Target, an archaeal amino acid-binding ACT domain protein: MDECIITQLSIFVNNEPGRLAAVAKTLEDCKVNMKACNLAESTEFGILRAIVDDPDAAAERLTAKGVIVKKTELVGVKISDVPGSLYRPAAALGEAGVNIEYGYAFTGKDVEGLLMRVDDPAKAVDVLKKAGLELIKGSEI

Starting antibody Fv: VH: EVQLQQSGAELVKPGASVKISCKASGYDFTSTNMNWVKQSRGKSLEWIGYIKVSTGKTNYNQRFKGKATLTVDKSSSTAYIQLNSLTSEDSAVYYCARPKSNSHPGLEYWGQGTSVTVSS VL: DIVMTQTTSSLSASLGDRVTISCRASQDIQDILNWYQQKPDGTVKLLLYYGDLLASGVPSRFSGSGSGTDYSLTISNLEPEDIATYYCQQNYDKQKTFGGGTKLEIK

Modelled complex:
């Protein structure tokens, strides 16, 4: 469901001293508000994964400044602060054959949970709903 | 327009060395790295390494350390690859290539290739 | 080194067809993958970078998809100039590697 798909920006940075500061300056110049981020590194490039306000507009402004950026679909599941909260979504996806590429915590004003990149977002949404799990909606971020 | 013009085909004997040139035009030669790629007959492309034109600093594919030496001449806007101790396994087409910018992952511009034939 | 596998070494298709070329990495490369076209005369052209972003001047009938270890290049509405060999290449690791190539022929 499109309302349960969360858009992440995936920002590609070179692997040189000062790379993150240069990207952060560009984000500031583009007035991009970053609600959450995760830095993934390869030996040659890094990937700044960011949850931002209005990701379509942010991606457009960043691209105009020469930043290599793409939009990545995530699925978010709301997690309670009790033992076993991570197991249920992970088990449901695993039993359905949906691969979790990576995930990270998201703490917003009124919502907390796990954001995940999966190999089949539509299937993941269906599987998690059938397992009785509450998904994070794009409007809640 | 960006152009990468490579030197002509080489026929060389085993054990010799060869130096291939790649003359750049249409852009600031020091603005990007210059990459080199090998393609043996009927086989895939192999990345050899790059040289940062502004500093001369190199990054080699481990398989080509000791085989290939990358250099540049900024005054002539020319990059070079020297191949040493040639064997029949070095017979290939060699390409120079550069990205659109050093922050771009793909090799946007390619030379026409230089054929090297190592024969006894 | 990260091994890039294109299991289909050649394929034939008709003009106007839609074809898909697959590429598998030996480990997660986090979308840092490029696609190149090599014409029969040896000319090499960047088609896609970062998995699915179009290089300059590349028509939209070329598209990329995939994540993790599994990636694909799709060519819609095949044209005669698409006769070429297509290579994937990972740029995730410092030791850059190409797939074995997929040769596309038009029937």
């Amino acid at each position: 469901m499109d309302e349960c798909i969360i858009t992440q920006l995936s920002i590609f940075v070179n692997n040189e001293p000062g790379r993150l500061a240069a990207v952060a300056k560009t984000l500031e110049d583009c007035k991009v508000n970053m609600k959450a981020c995760n830095l993934a590194e390869s030996t040659e490039f890094g990937i700044l994964r960011a949850i931002v306000d209005d990701p379509d507009a942010a991606a457009e402004r960043l691209t105009a400044k020469g930043v290599i950026v793409k939009k990545t679909e995530l699925v978010g599941v709301k997690i309670s602060d009790v033992p076993g909260s991570l197991y249920r979504p992970a088990a449901a996806l695993g039993e359905a054959g949906v691969n979790i590429e990576y995930g990270y915590a998201f703490t917003g004003k009124d919502v907390e949970g796990l954001l995940m990149r999966v190999d089949d977002p539509a299937k993941a949404v269906d599987v998690l709903k059938k397992a009785g799990l509450e998904l994070i909606k794009g409007s809640e971020i | 327009e960006v152009q990468l013009q490579q030197s002509g085909a080489e026929l060389v004997k085993p054990g010799a060395s060869v130096k291939i040139s790649c003359k750049a035009s249409g852009y600031d030669f020091t603005s990007t790295n210059m990459n080199w790629v090998k393609q043996s007959r009927g086989k895939s492309l192999e990345w050899i390494g790059y040289i940062k034109v502004s500093t001369g600093k190199t990054n080699y594919n481990q398989r080509f350390k000791g085989k290939a030496t990358l250099t540049v001449d900024k005054s002539s806007s020319t990059a070079y690859i020297q191949l040493n101790s040639l064997t029949s396994e070095d017979s290939a087409v060699y390409y120079c290539a550069r990205p659109k910018s050093n922050s771009h992952p793909g090799l946007e511009y390619w030379g026409q290739g230089t054929s090297v034939t190592v024969s006894s | 080194d990260i091994v890039m596998t294109q299991t289909t070494s050649s394929l034939s298709a008709s003009l106007g067809d839609r074809v898909t070329i697959s590429c598998r990495a030996s480990q997660d490369i986090q979308d840092i993958l490029n696609w190149y076209q090599q014409k029969p005369d040896g000319t090499v052209k960047l088609l896609l970078y970062y998995g699915d972003l179009l290089a300059s001047g590349v028509p939209s009938r070329f598209s990329g998809s995939g994540s993790g270890t599994d990636y694909s290049l799709t060519i819609s509405n095949l044209e005669p100039e698409d006769i070429a060999t297509y290579y994937c290449q990972q740029n995730y690791d410092k030791q850059k590697t190409f797939g074995g190539g997929t040769k596309l022929e038009i029937k």

The site spans strands bearing nonpolar F12, F45 and I68, polar N14, and basic K70 and R117. Beside them lie the S42–E44 loop, E16 in another loop, and helical R19. Antibody residues carry H: (heavy) or L: (light), target residues have no prefix, and numbering is sequential along each chain. All structures and binding outcomes here are predictions, and none were measured. Each trial is compared with the parent sequence, the best design up to that point.

Q: In CDR-H3, H:N102 grazes N14 and H:S103 hydrogen-bonds to it. What does H:N102F/S103N do?

A: Predicted affinity increases, and both replacements enter the parent sequence. H:F102 lies against N14 and E16, while H:N103 keeps a hydrogen bond to N14 and reaches R19. Added contact with preserved polar bonding probably helps, though neither replacement can be credited alone.

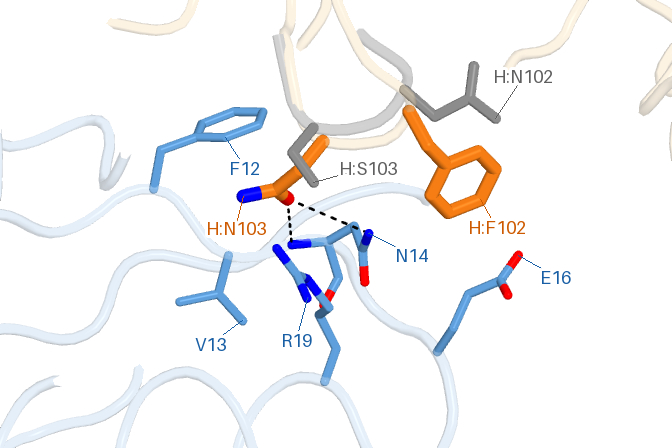
H:N102F/S103N near N14, E16 and R19, with old side chains gray, new ones orange and target residues blue. Here and below, any dashes link polar atoms that lie close in one sampled model; the text goes by what most predictions agree on, which may be fewer bonds.

Q: L:Y50 in CDR-L2 rests on S10, F12 and K70, with a backbone hydrogen bond to K70. L:K94 in CDR-L3 makes one to T43. How does L:Y50K/K94Q fare?

A: Predicted binding is greatly reduced, and no reliable complex emerges. Trading an aromatic ring for a positive charge beside K70 is a plausible cause, but the two effects are not separated.

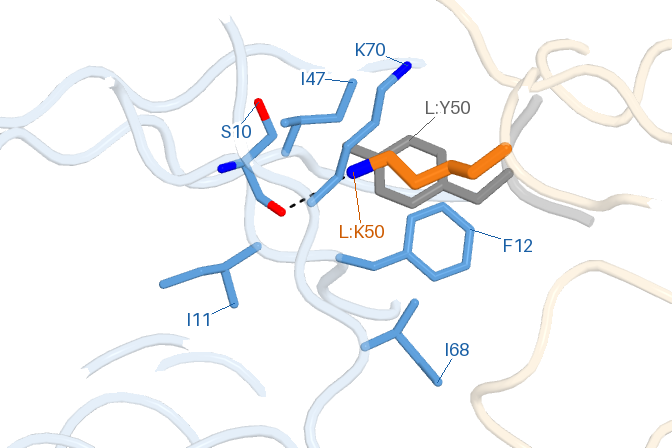
L:Y50K with target F12, I68 and K70.

Q: H:N103 hydrogen-bonds to N14 and contacts R19. What follows from H:N103L?

A: Predicted affinity decreases. Leucine still touches both residues, but the hydrogen bond disappears, suggesting that nonpolar contact alone is not enough here.

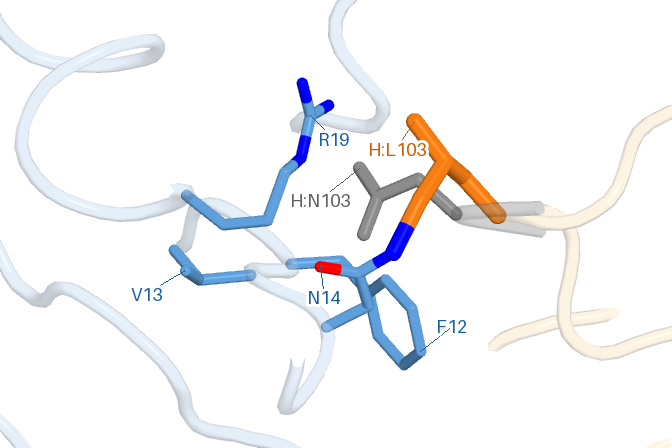
H:N103L with target N14 and R19.

Q: L:N91 in CDR-L3 sits against F45. What is the effect of L:N91S?

A: It is predicted to be tolerated, with essentially no change, and the parent sequence stays. Serine only brushes E44 and F45, so the asparagine's contact seems to contribute little.

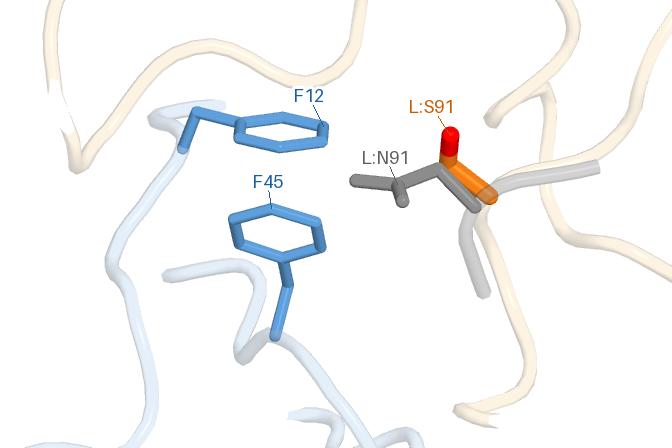
L:N91S with target F12 and F45.

Q: Framework L:Y49 skims I68, L:D52 in CDR-L2 forms a salt bridge with K70, and L:K96 in CDR-L3 forms one with E44. What happens with L:Y49R/D52P/K96L?

A: The combination is predicted to be severely damaging and gives no dependable pose. Removing the charged partners of K70 and E44 is a likely reason, although proline could also distort CDR-L2.

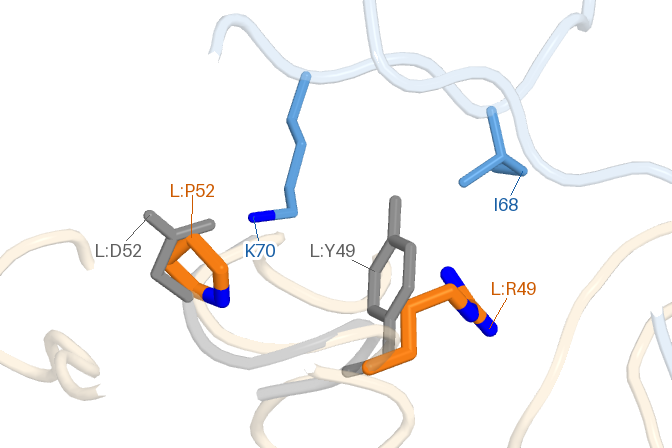
L:Y49R/D52P with target I68 and K70.

Q: H:P105 in CDR-H3 contacts F12. How does H:P105W compare?

A: Predicted affinity decreases sharply, and the antibody cannot be placed with confidence. Tryptophan is probably too bulky for this spot.

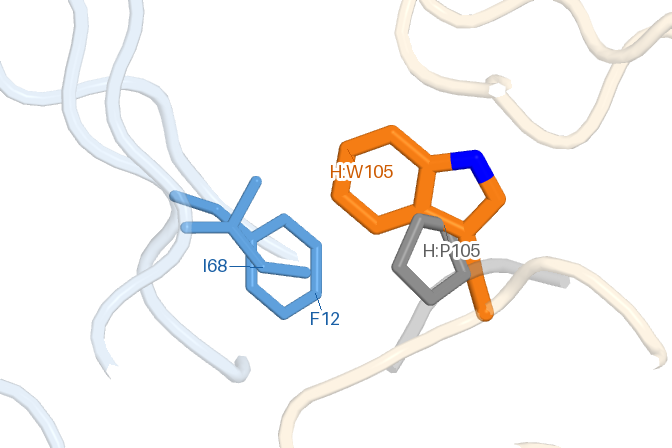
H:P105W with target F12 and I68.

Q: H:Y50 in CDR-H2 lies against E44 and hydrogen-bonds to it, while L:D31 in CDR-L1 forms salt bridges with K70 and R117. What does H:Y50H/L:D31Q do?

A: The pair is computed to be highly unfavorable. Histidine hardly reaches E44, and neutral glutamine keeps only a hydrogen bond to K70. Either loss could explain the drop.

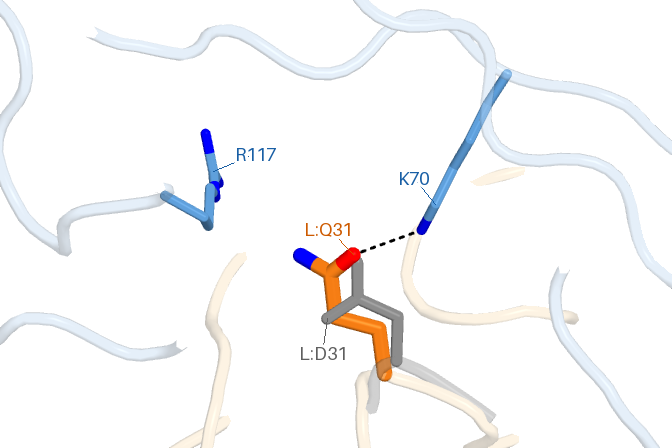
L:D31Q with target K70 and R117.

Q: L:Y50 meets S10, F12 and K70. What comes of L:Y50R on its own?

A: Predicted binding is greatly reduced. Arginine retains contact with F12 and the backbone bond to K70, but brings its positive charge close to that lysine. Repulsion and loss of the ring would also fit the earlier trial with lysine here.

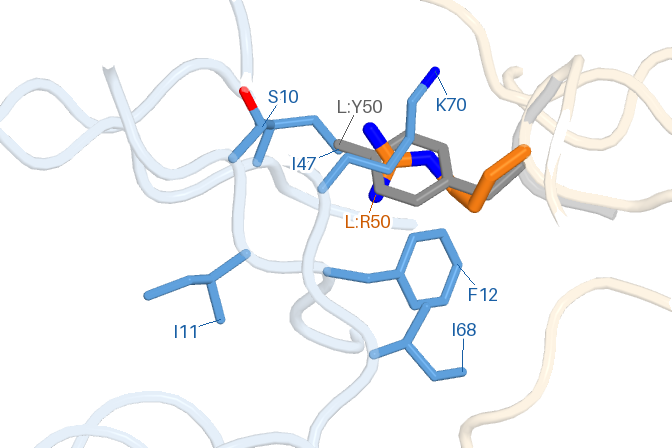
L:Y50R with target S10, F12 and K70.

Q: Returning to H:P105, which touches F12, what is the result of H:P105S?

A: This replacement is predicted to be advantageous and is carried forward. Serine contacts F45, and the interface shifts: L:I32 exchanges F12 and I47 for F45, L:Y50 gains I68, and L:Y92 forms a backbone-to-backbone hydrogen bond with T43. H:F102 lets go of E16. A small, less constrained residue may allow the loops to settle more closely.

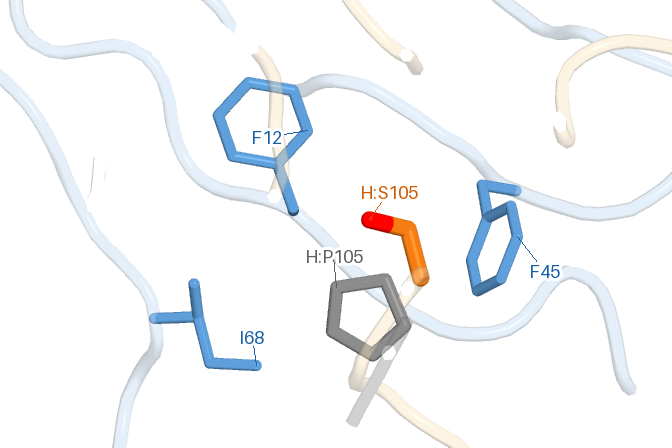
H:P105S with target F12, F45 and I68.

Q: H:H104 in CDR-H3 rests on I68. How does H:H104N fare?

A: Predicted affinity decreases steeply. Asparagine leaves I68 and only grazes E44. Although light-chain contacts form elsewhere, H:N103 loses its bond to the N14 backbone and H:S105 loses F45. The histidine ring may therefore position the whole loop.

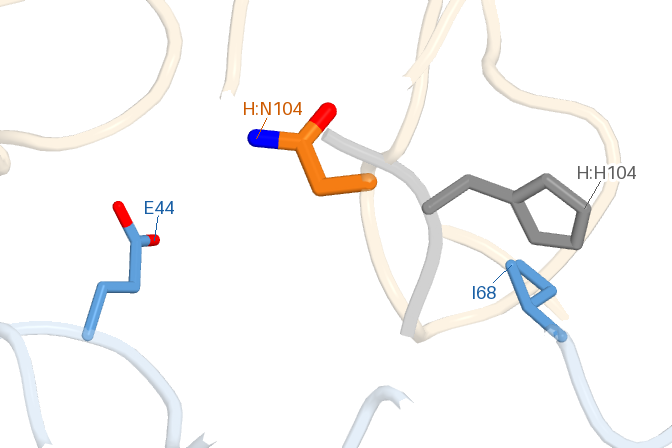
H:H104N with target E44 and I68.

Q: L:I32 in CDR-L1 contacts F45. What does its isomer do in L:I32L?

A: It is computed to be unfavorable. Leucine keeps F45 and adds F12, so the contacts do not explain the result.

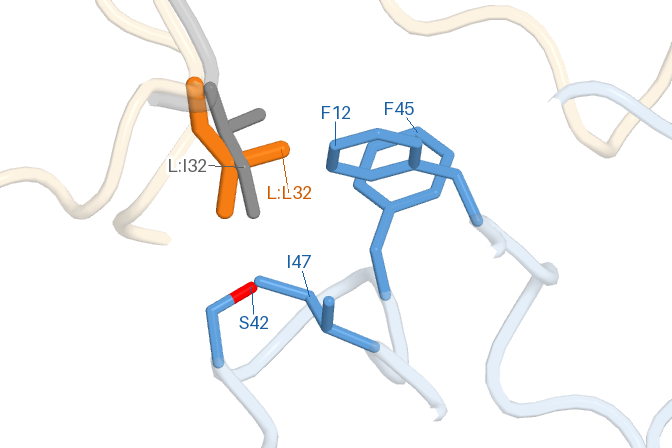
L:I32L with target F12, F45 and I47.

Q: H:F102 touches N14, H:N103 contacts V13 and bonds to the N14 backbone, and L:N91 touches F45. What happens with H:F102P/H:N103D/L:N91A?

A: Predicted binding is improved, and all three replacements join the parent sequence. H:P102 makes a backbone hydrogen bond to N14. H:D103 keeps the asparagine's interactions and adds a salt bridge with R19, while L:A91 makes little contact. The charge pair and a stiffer loop are plausible contributors, but neither is isolated.

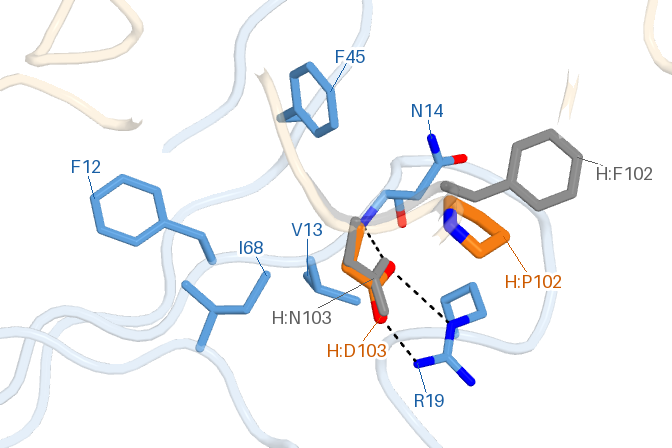
H:F102P/N103D with target V13, N14 and R19.

Q: H:S105 lies against F45. What is the effect of H:S105V?

A: Predicted affinity decreases. Valine still meets F45, and H:N59 gains a hydrogen bond to E44, but L:D93 loses its bond to T43. Given the results for proline and tryptophan, this position seems to prefer a small, polar residue.

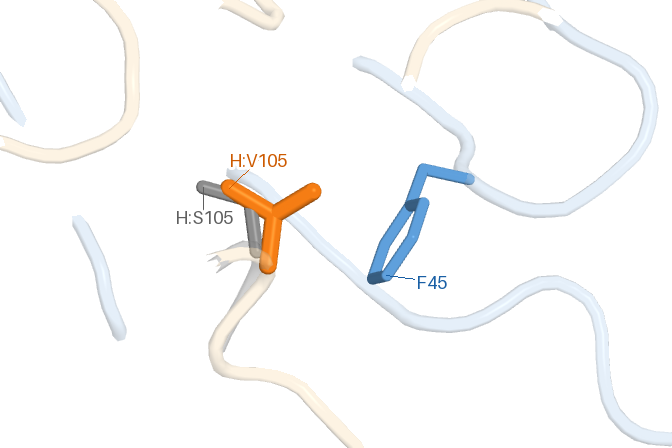
H:S105V with target F45.

Q: H:N59 in CDR-H2 scarcely touches E44, while H:D103 engages V13, the N14 backbone and R19. What does H:N59Y/D103W do?

A: The pair is predicted to be damaging. Tyrosine finds no lasting contact. Tryptophan lies against V13 and R19 without the salt bridge or hydrogen bond, and H:P102 also loses its bond to N14. As with leucine at H:103, lost polar bonding is the likely cost, though tyrosine may contribute.

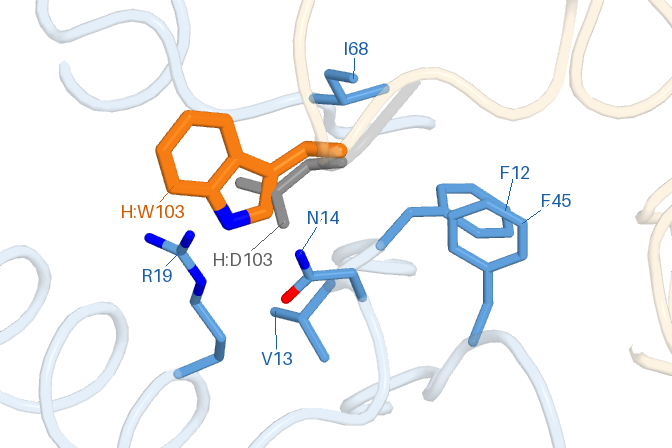
H:D103W with target V13, N14 and R19.

Q: H:D103 pairs with R19, and L:D31 with K70 and R117. How does H:D103W/L:D31K compare?

A: Predicted binding is greatly reduced, with no credible pose. The same tryptophan accompanied a milder decline in the previous trial, which points toward the charge reversal facing K70 and R117, although L:D31K is not tested alone.

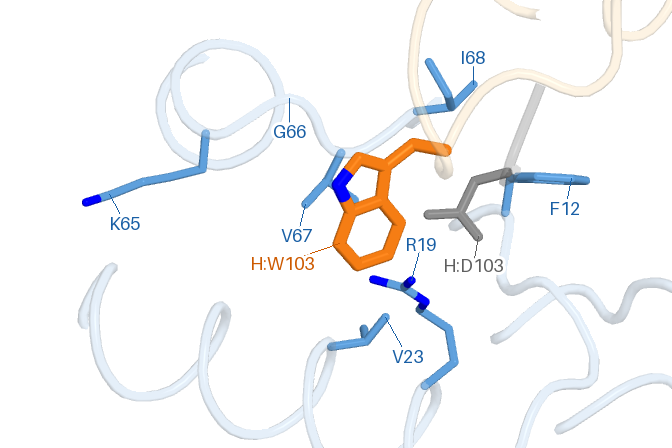
H:D103W with target F12, R19 and I68.

The best design comes from trial 12 and differs from the start by H:N102P/H:S103D/H:P105S/L:N91A. Its predicted binding is greatly improved over the start, and its interface is modelled with confidence.

Final antibody Fv: VH: EVQLQQSGAELVKPGASVKISCKASGYDFTSTNMNWVKQSRGKSLEWIGYIKVSTGKTNYNQRFKGKATLTVDKSSSTAYIQLNSLTSEDSAVYYCARPKSPDHSGLEYWGQGTSVTVSS VL: DIVMTQTTSSLSASLGDRVTISCRASQDIQDILNWYQQKPDGTVKLLLYYGDLLASGVPSRFSGSGSGTDYSLTISNLEPEDIATYYCQQAYDKQKTFGGGTKLEIK

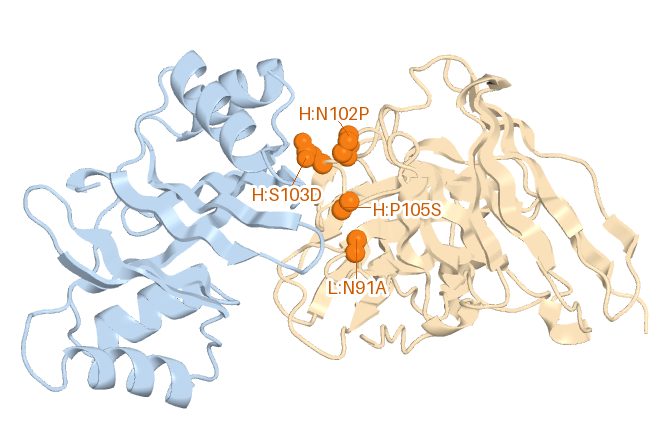
The final complex, with the target pale blue, the antibody pale orange and side chains that differ from the start as orange spheres.

Against this target, the predictions favor nonpolar contact on the strands, surrounded by matched charges. F12, F45 and I68 are best met by tyrosine at L:50, histidine at H:104 and isoleucine at L:32, with a small serine at H:105. H:103 favors a compact polar side chain that bonds to N14, and the best design uses aspartate to reach R19 as well, with proline at H:102. L:91 can be small.

The favored design also keeps aspartates at L:31 and L:52 facing the basic K70/R117 patch, H:Y50 and L:K96 facing E44, and H:K52 facing E16, while L:92–94 hydrogen-bond to S42 and T43. The predictions argue against positive charge near K70, removing salt-bridge partners, hydrophobic replacements at H:103, bulk at H:105 and loss of the rings at L:50 and H:104.